Scientist: The target is a cytoplasmic protein from an unclassified Sphingomonas: MSDGTPRAWTVADLAAALSTPDLADTLTAESVGPVDPVLHVRMHHHGDLAIFVSCSGEQIVVSTLLWPVDEQPDADAFNRFLLKAQKLVPLSNFAITEIDGRDYYELIGELSIESSLRLILLELTVLADNALSAAADLRAEFAA

The starting nanobody, numbered sequentially like the target, is: EVQLVESGGGLVQAGGSLRLSCVASGITLSPYGPAWYRQPPGNERDWVATISGGRTYYADSVKGRFTVSRDNAKNTLYLQMNSLEPEDTATYYCWDLINLIWGQGTLVTVSS

Backbone model:
Amino acid sequence: MSDGTPRAWTVADLAAALSTPDLADTLTAESVGPVDPVLHVRMHHHGDLAIFVSCSGEQIVVSTLLWPVDEQPDADAFNRFLLKAQKLVPLSNFAITEIDGRDYYELIGELSIESSLRLILLELTVLADNALSAAADLRAEFAA
Amino acid sequence: EVQLVESGGGLVQAGGSLRLSCVASGITLSPYGPAWYRQPPGNERDWVATISGGRTYYADSVKGRFTVSRDNAKNTLYLQMNSLEPEDTATYYCWDLINLIWGQGTLVTVSS
């Protein structure tokens, strides 16, 4: 049987589910934006790393920013390197997103809109771990 | 049936060391998120250390003195506590974030 998880998450549902006392020391989550809200999650054990969560159509997308593309030496070759290496990084993928006319590398995860809270917690934790380790390790490996 | 059981607490002099264990039964400890917390007498529960995805994370108050580790063959989370101070006196709890399960706690008392 289900664990009480909504059949399709909204940002409001996620904010409520992530705000229970058992999770308060691990993360905080708040809805941001009056139109098309996103969830702003801070992962306290990961230095208050910001993860943004959106719910759209049939999926939940979790995202954290890494560094600007224009600060990456040999970016075209690096992008190709990432595309070849990223399947070695569990439950996370590299992407480029534009913010105010500037491109940033980001790390993303995608889940079904019907995923259990357990899977959502797993994804948030894995994404945060990878942002602090695997992304930096791959950047260093490319430069070596 | 599913539980986390801490052990290794006790009375120790300031400057001493203790090693705590948390054995999981009925589940496998998640590779992501297991953590130690502590609750000093009369105070709120505080995060101590997390081991997740091969990385370790520590609260500032214990960094350099405490080490979290795990032994997957024994399904056990460890906390090595060195250079103990009276302020480390607390009940120590094991937490598995992904499975949302707390242990029952083990008392550590550090005397001056």
């Amino acid at each position: 049987m289900s664990d009480g998880t909504p059949r399709a998450w909204t940002v409001a549902d996620l904010a409520a589910a992530l705000s229970t006392p058992d999770l308060a020391d691990t993360l905080t989550a708040e809805s941001v934006g009056p139109v098309d809200p996103v969830l702003h999650v801070r992962m306290h054990h990961h230095g208050d790393l910001a993860i943004f969560v959106s719910c759209s159509g049939e999926q939940i997308v979790v995202s954290t920013l890494l560094w600007p593309v224009d600060e990456q030496p040999d970016a075209d070759a690096f992008n190709r390197f990432l595309l070849k290496a990223q399947k070695l990084v569990p439950l996370s993928n590299f992407a480029i997103t534009e913010i105010d006319g500037r491109d940033y590398y980001e790390l993303i995860g995608e889940l079904s809109i019907e995923s259990s809270l357990r899977l959502i917690l797993l994804e948030l934790t894995v994404l945060a771990d990878n942002a602090l380790s695997a992304a930096a390790d791959l950047r260093a490996e490319f430069a070596a | 049936e599913v539980q986390l059981v801490e052990s290794g607490g006790g009375l120790v002099q300031a400057g001493g060391s203790l090693r705590l264990s948390c054995v999981a039964s009925g589940i496998t400890l998640s590779p992501y998120g297991p953590a130690w917390y502590r609750q000093p007498p009369g105070n709120e529960r505080d995060w101590v250390a997390t081991i997740s995805g091969g990385r370790t994370y520590y609260a500032d108050s214990v960094k350099g003195r405490f080490t979290v580790s795990r032994d997957n063959a024994k399904n056990t989370l460890y906390l090595q506590m060195n250079s103990l101070e009276p302020e480390d006196t607390a009940t120590y709890y094991c937490w598995d974030l992904i499975n949302l399960i707390w242990g029952q706690g083990t008392l550590v008392t550090v005397s001056s």

Every structure and binding outcome here is a computed prediction, not a measurement.

Is Y to F at binder position 57 likely to strengthen binding?

Colleague: No, it is predicted to weaken it greatly. Y57 in CDR2 rests against target H46 and hydrogen-bonds to target D129. Phenylalanine keeps the ring but lacks the hydroxyl, and no reliable binding pose emerges, suggesting that this bond matters.

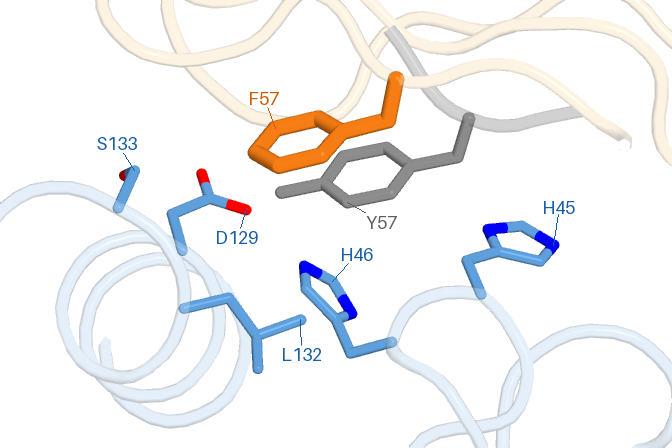
Y to F at position 57, with the old side chain gray, the new one orange, and target residues including H46 and D129 blue. In every panel, a dashed line is a polar contact in that particular model; only those that persist from model to model count as bonds in the text.

Scientist: I only have budget for variants that improve binding. Does Y to E at position 32 qualify?

Colleague: It doesn't; predicted binding falls steeply. Y32 in CDR1 lies against target L122, T125 and V126. With glutamate the complex becomes uncertain, perhaps because a carboxylate suits neither this largely nonpolar patch nor nearby target D129.

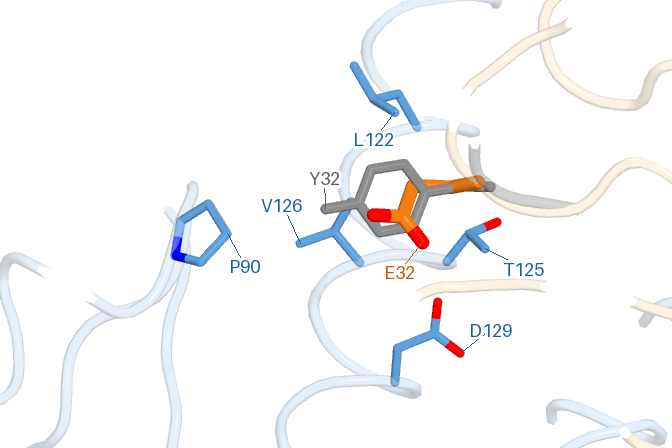
Y to E at position 32, with target L122, T125, V126 and D129.

Scientist: After S to T at position 52, does binding go down?

Colleague: Yes, modelled binding drops sharply. S52 in CDR2 hydrogen-bonds to target D129. Threonine also has a hydroxyl, yet the variant cannot be placed with confidence. Its branched shape may crowd the site.

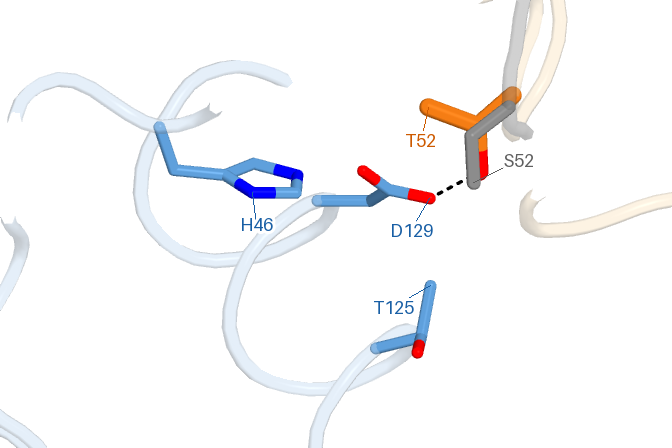
S to T at position 52, with target H46, T125 and D129.

Scientist: How does Y to K at position 57 fare against the incumbent, still our starting design?

Colleague: It is predicted to fare far worse, with no dependable pose. Lysine could in principle pair with target D129, but a flexible, charged chain apparently cannot replace a ring that meets target H46 while holding a hydroxyl in place.

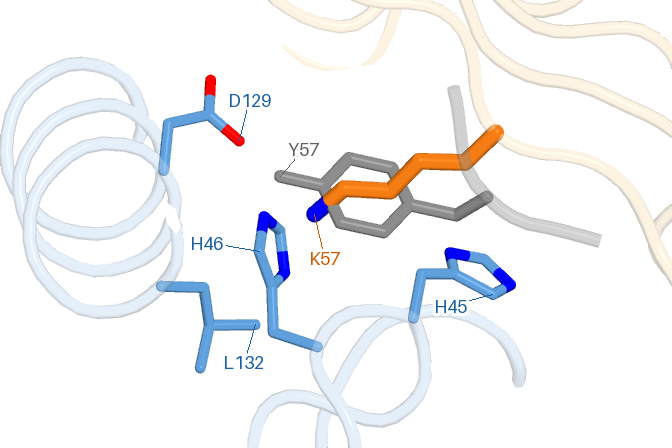
Y to K at position 57, with target H46 and D129.

Scientist: Does T to H at position 50 weaken binding?

Colleague: Yes, severely, according to the prediction. T50 in CDR2 hydrogen-bonds to target H45, which also touches the binder's framework residues Y37 and W47. The replacement leaves the binding arrangement unresolved; histidine may be too bulky for this cluster.

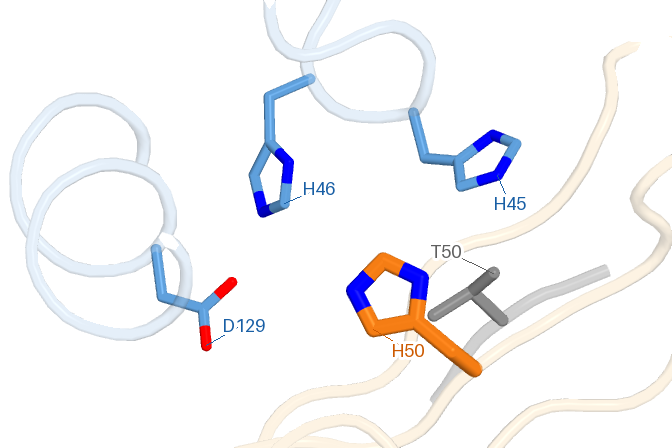
T to H at position 50, with target H45, H46 and D129.

Scientist: Does G to N at position 54 compromise recognition of the target?

Colleague: No, predicted recognition is about the same. Neither glycine nor asparagine makes lasting contact with the target from this CDR2 position, which probably explains the tolerance. The incumbent stays.

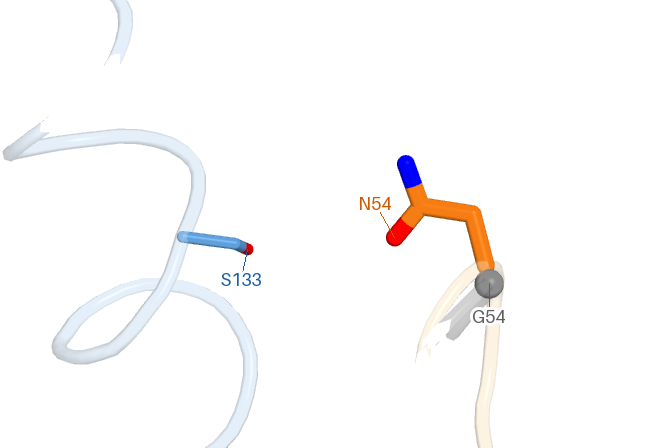
G to N at position 54, with target S133.

Scientist: Is G to T at position 33 likely to strengthen binding?

Colleague: No, much weaker binding is expected. G33 in CDR1 only grazes target T125, and threonine yields no trustworthy pose. There may be no room for its side chain, or the loop may need glycine's backbone freedom.

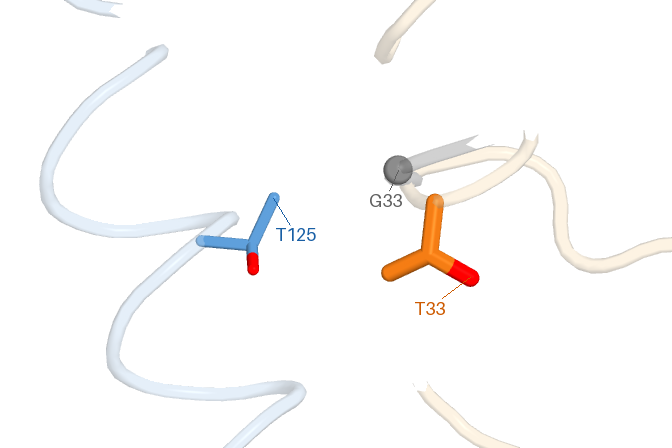
G to T at position 33, with target T125.

Scientist: Does L to N at position 97 qualify as an improvement?

Colleague: It doesn't; computed binding goes far down. L97 in CDR3 sits against target T26, whereas the asparagine variant has no clear placement. Burying a polar amide where leucine makes nonpolar contact is plausibly costly.

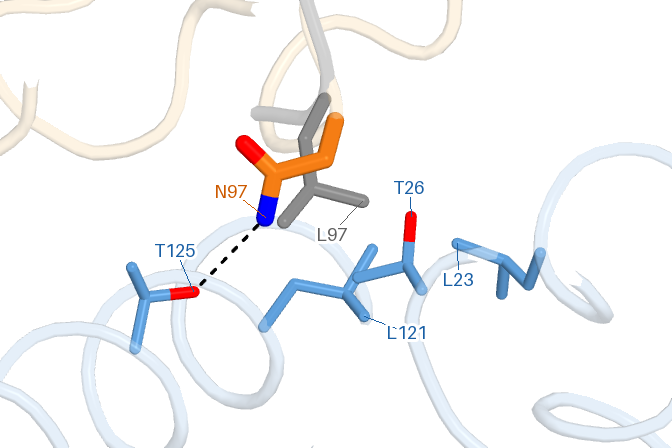
L to N at position 97, with target L23, T26 and L121.

Scientist: After R to F at position 55, does binding decline?

Colleague: No, predicted binding goes up instead. R55 in CDR2 touches target L132 and S133 and hydrogen-bonds to the L132 backbone. Phenylalanine keeps only the S133 contact, and binder L100 loses touch with target L121. The contacts don't explain the gain, though a rigid ring may cost less to immobilize than arginine. This variant becomes the incumbent.

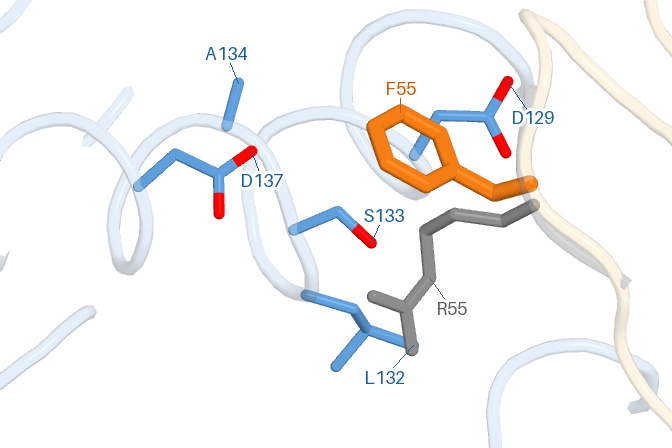
R to F at position 55, with target L132 and S133.

Scientist: How does S to V at position 52 compare with this new incumbent?

Colleague: It fares far worse in the prediction, without a convincing pose. Valine cannot make serine's hydrogen bond to target D129. Since threonine keeps a hydroxyl and also does badly, the branching they share may be a problem too.

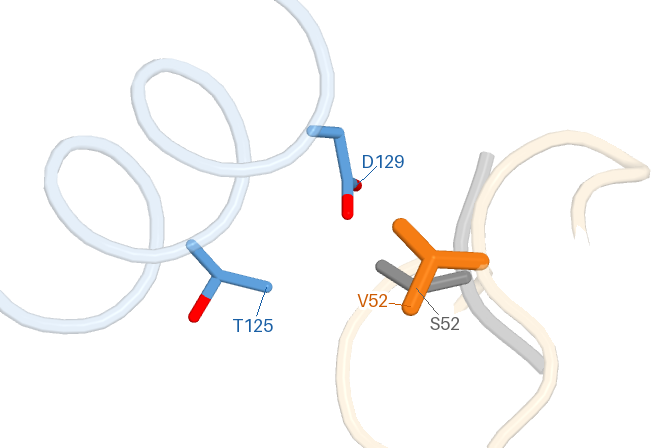
S to V at position 52, laid onto the earlier design's pose, with target T125 and D129.

Scientist: Does Y to M at position 57 weaken binding?

Colleague: Yes, the predicted loss is large, and the pose is uncertain. Methionine might offer target H46 a nonpolar surface, but it has no flat ring and cannot donate a hydrogen bond to target D129.

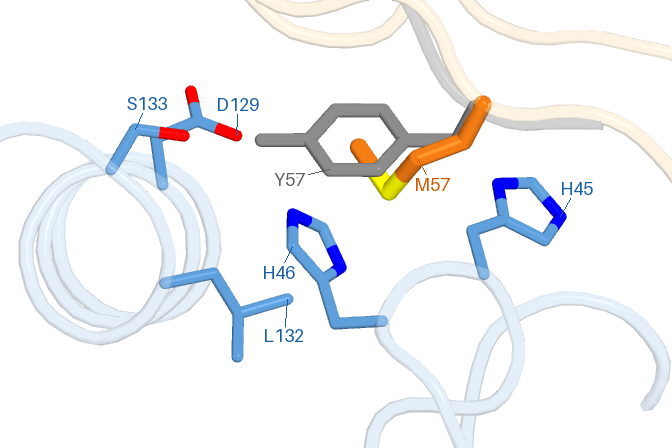
Y to M at position 57, laid onto the earlier design's pose, with target H46 and D129.

Scientist: With F55 now in the binder, does Y to F at position 57 compromise recognition?

Colleague: Yes, modelled recognition is badly compromised, again with no reliable placement. F55 apparently cannot compensate for losing the hydroxyl that bonds to target D129.

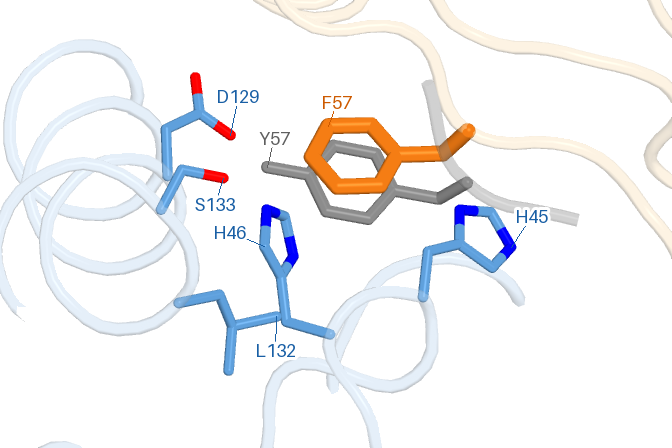
Y to F at position 57, with target H46, D129 and S133.

Scientist: Is Y to R at position 32 likely to strengthen binding?

Colleague: No, it is predicted to be roughly neutral. The incumbent's Y32 touches target L122 and V126. Arginine keeps both, adds target T125 and forms a salt bridge with target D129, which binder F55 now also touches. The cost of stripping water from the charges may offset these additions. Unlike glutamate, arginine seems to have the reach and charge to stand in for tyrosine, but Y32 stays.

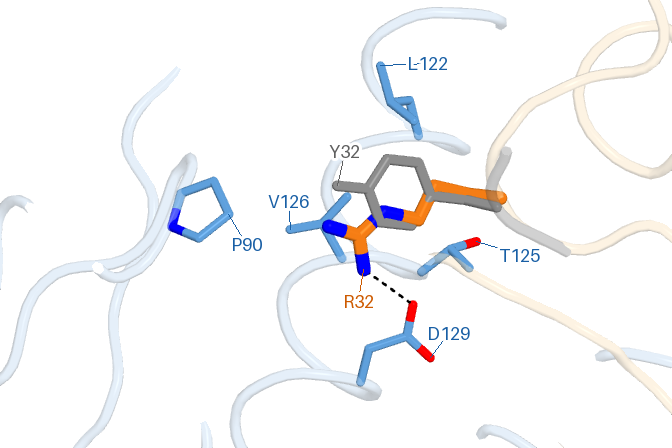
Y to R at position 32, with target L122, T125, V126 and D129.

Scientist: Does G to H at position 53 earn a place in my budget?

Colleague: It doesn't; expected binding falls a long way. G53 in CDR2 brushes target D129, while histidine makes no persistent target contact. Binder L100 regains target L121, so lost contacts hardly explain the drop. Histidine may strain the loop beside binder S52.

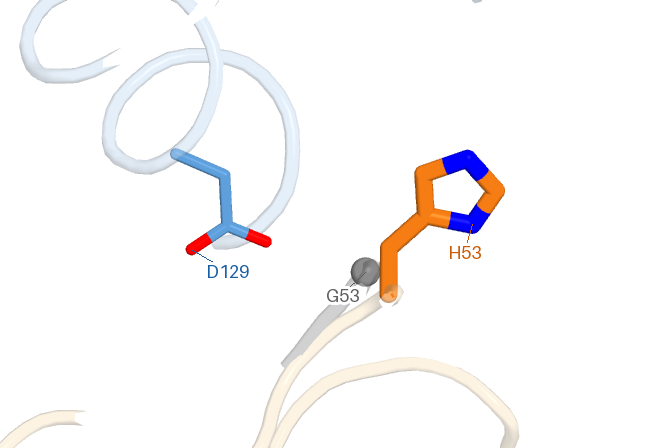
G to H at position 53, with target D129.

Scientist: After L to F at position 97, does binding go down?

Colleague: Yes, it is predicted to go down. Phenylalanine extends leucine's contact with target T26 to target L23, L27 and L121, and binder W95 gains a hydrogen bond to target T26. More contact need not mean a better fit: the ring may be too large to sit comfortably.

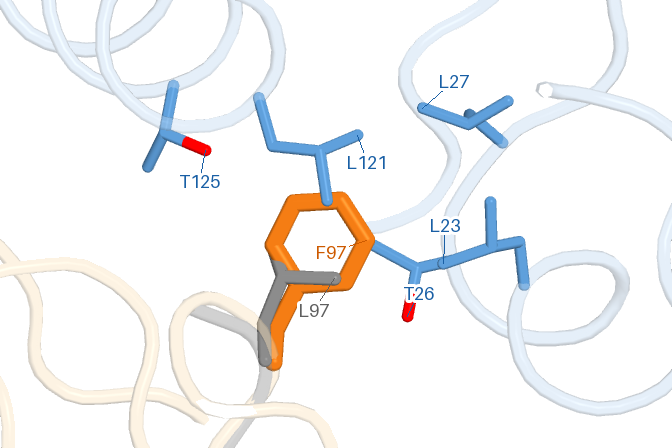
L to F at position 97, with target L23, T26, L27 and L121.

Scientist: How does L to I at position 97 fare against the incumbent?

Colleague: It is predicted to fare better, and becomes the incumbent. Isoleucine keeps target T26 and adds target L23 and L121. Binder W95 gains a hydrogen bond to target T26, and binder L100 returns to target L121. The phenylalanine variant also has that bond, so the advantage more likely comes from filling this hydrophobic site with less bulk.

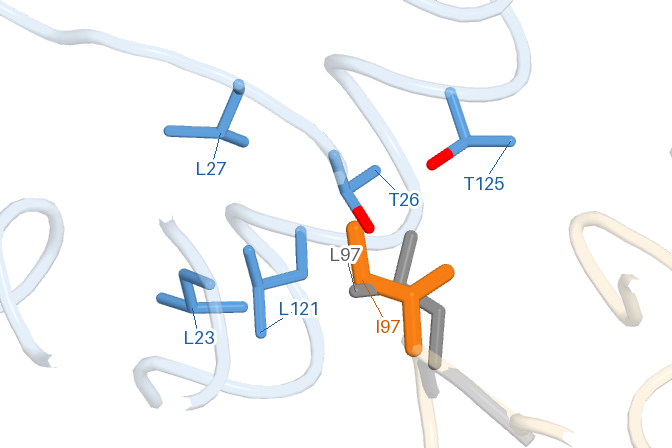
L to I at position 97, with target L23, T26, L27 and L121.

Scientist: Which design is best overall?

Colleague: The one carrying R to F at position 55 and L to I at position 97. It is predicted to bind far better than the start, with a confidently modelled interface: EVQLVESGGGLVQAGGSLRLSCVASGITLSPYGPAWYRQPPGNERDWVATISGGFTYYADSVKGRFTVSRDNAKNTLYLQMNSLEPEDTATYYCWDIINLIWGQGTLVTVSS

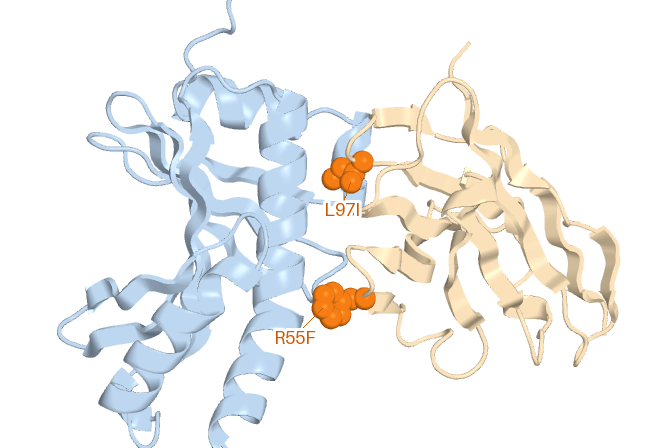
The final complex, with the target pale blue, the binder pale orange, and the side chains of binder F55 and I97 as orange spheres.

Scientist: What does this target want from a binder?

Colleague: The predictions favor hydroxyls directed at target D129, from a small serine at binder position 52 and a tyrosine at 57, whose ring also meets target H46. Around target H45, the favored design keeps binder Y37, W47 and T50, though only T50 is probed by a replacement.

Nonpolar contacts carry much of the rest. Binder Y32 covers target L122 and V126, with arginine an acceptable alternative, while binder I97, I98 and L100 gather around target L121. The predictions prefer isoleucine to leucine at 97, and phenylalanine to arginine at 55, beside target S133.

They favor keeping binder G33 and G53, while position 54 tolerates asparagine. They argue against glutamate at 32, histidine at 50, branched side chains at 52, losing tyrosine at 57, and either a polar amide or a bulky ring at 97.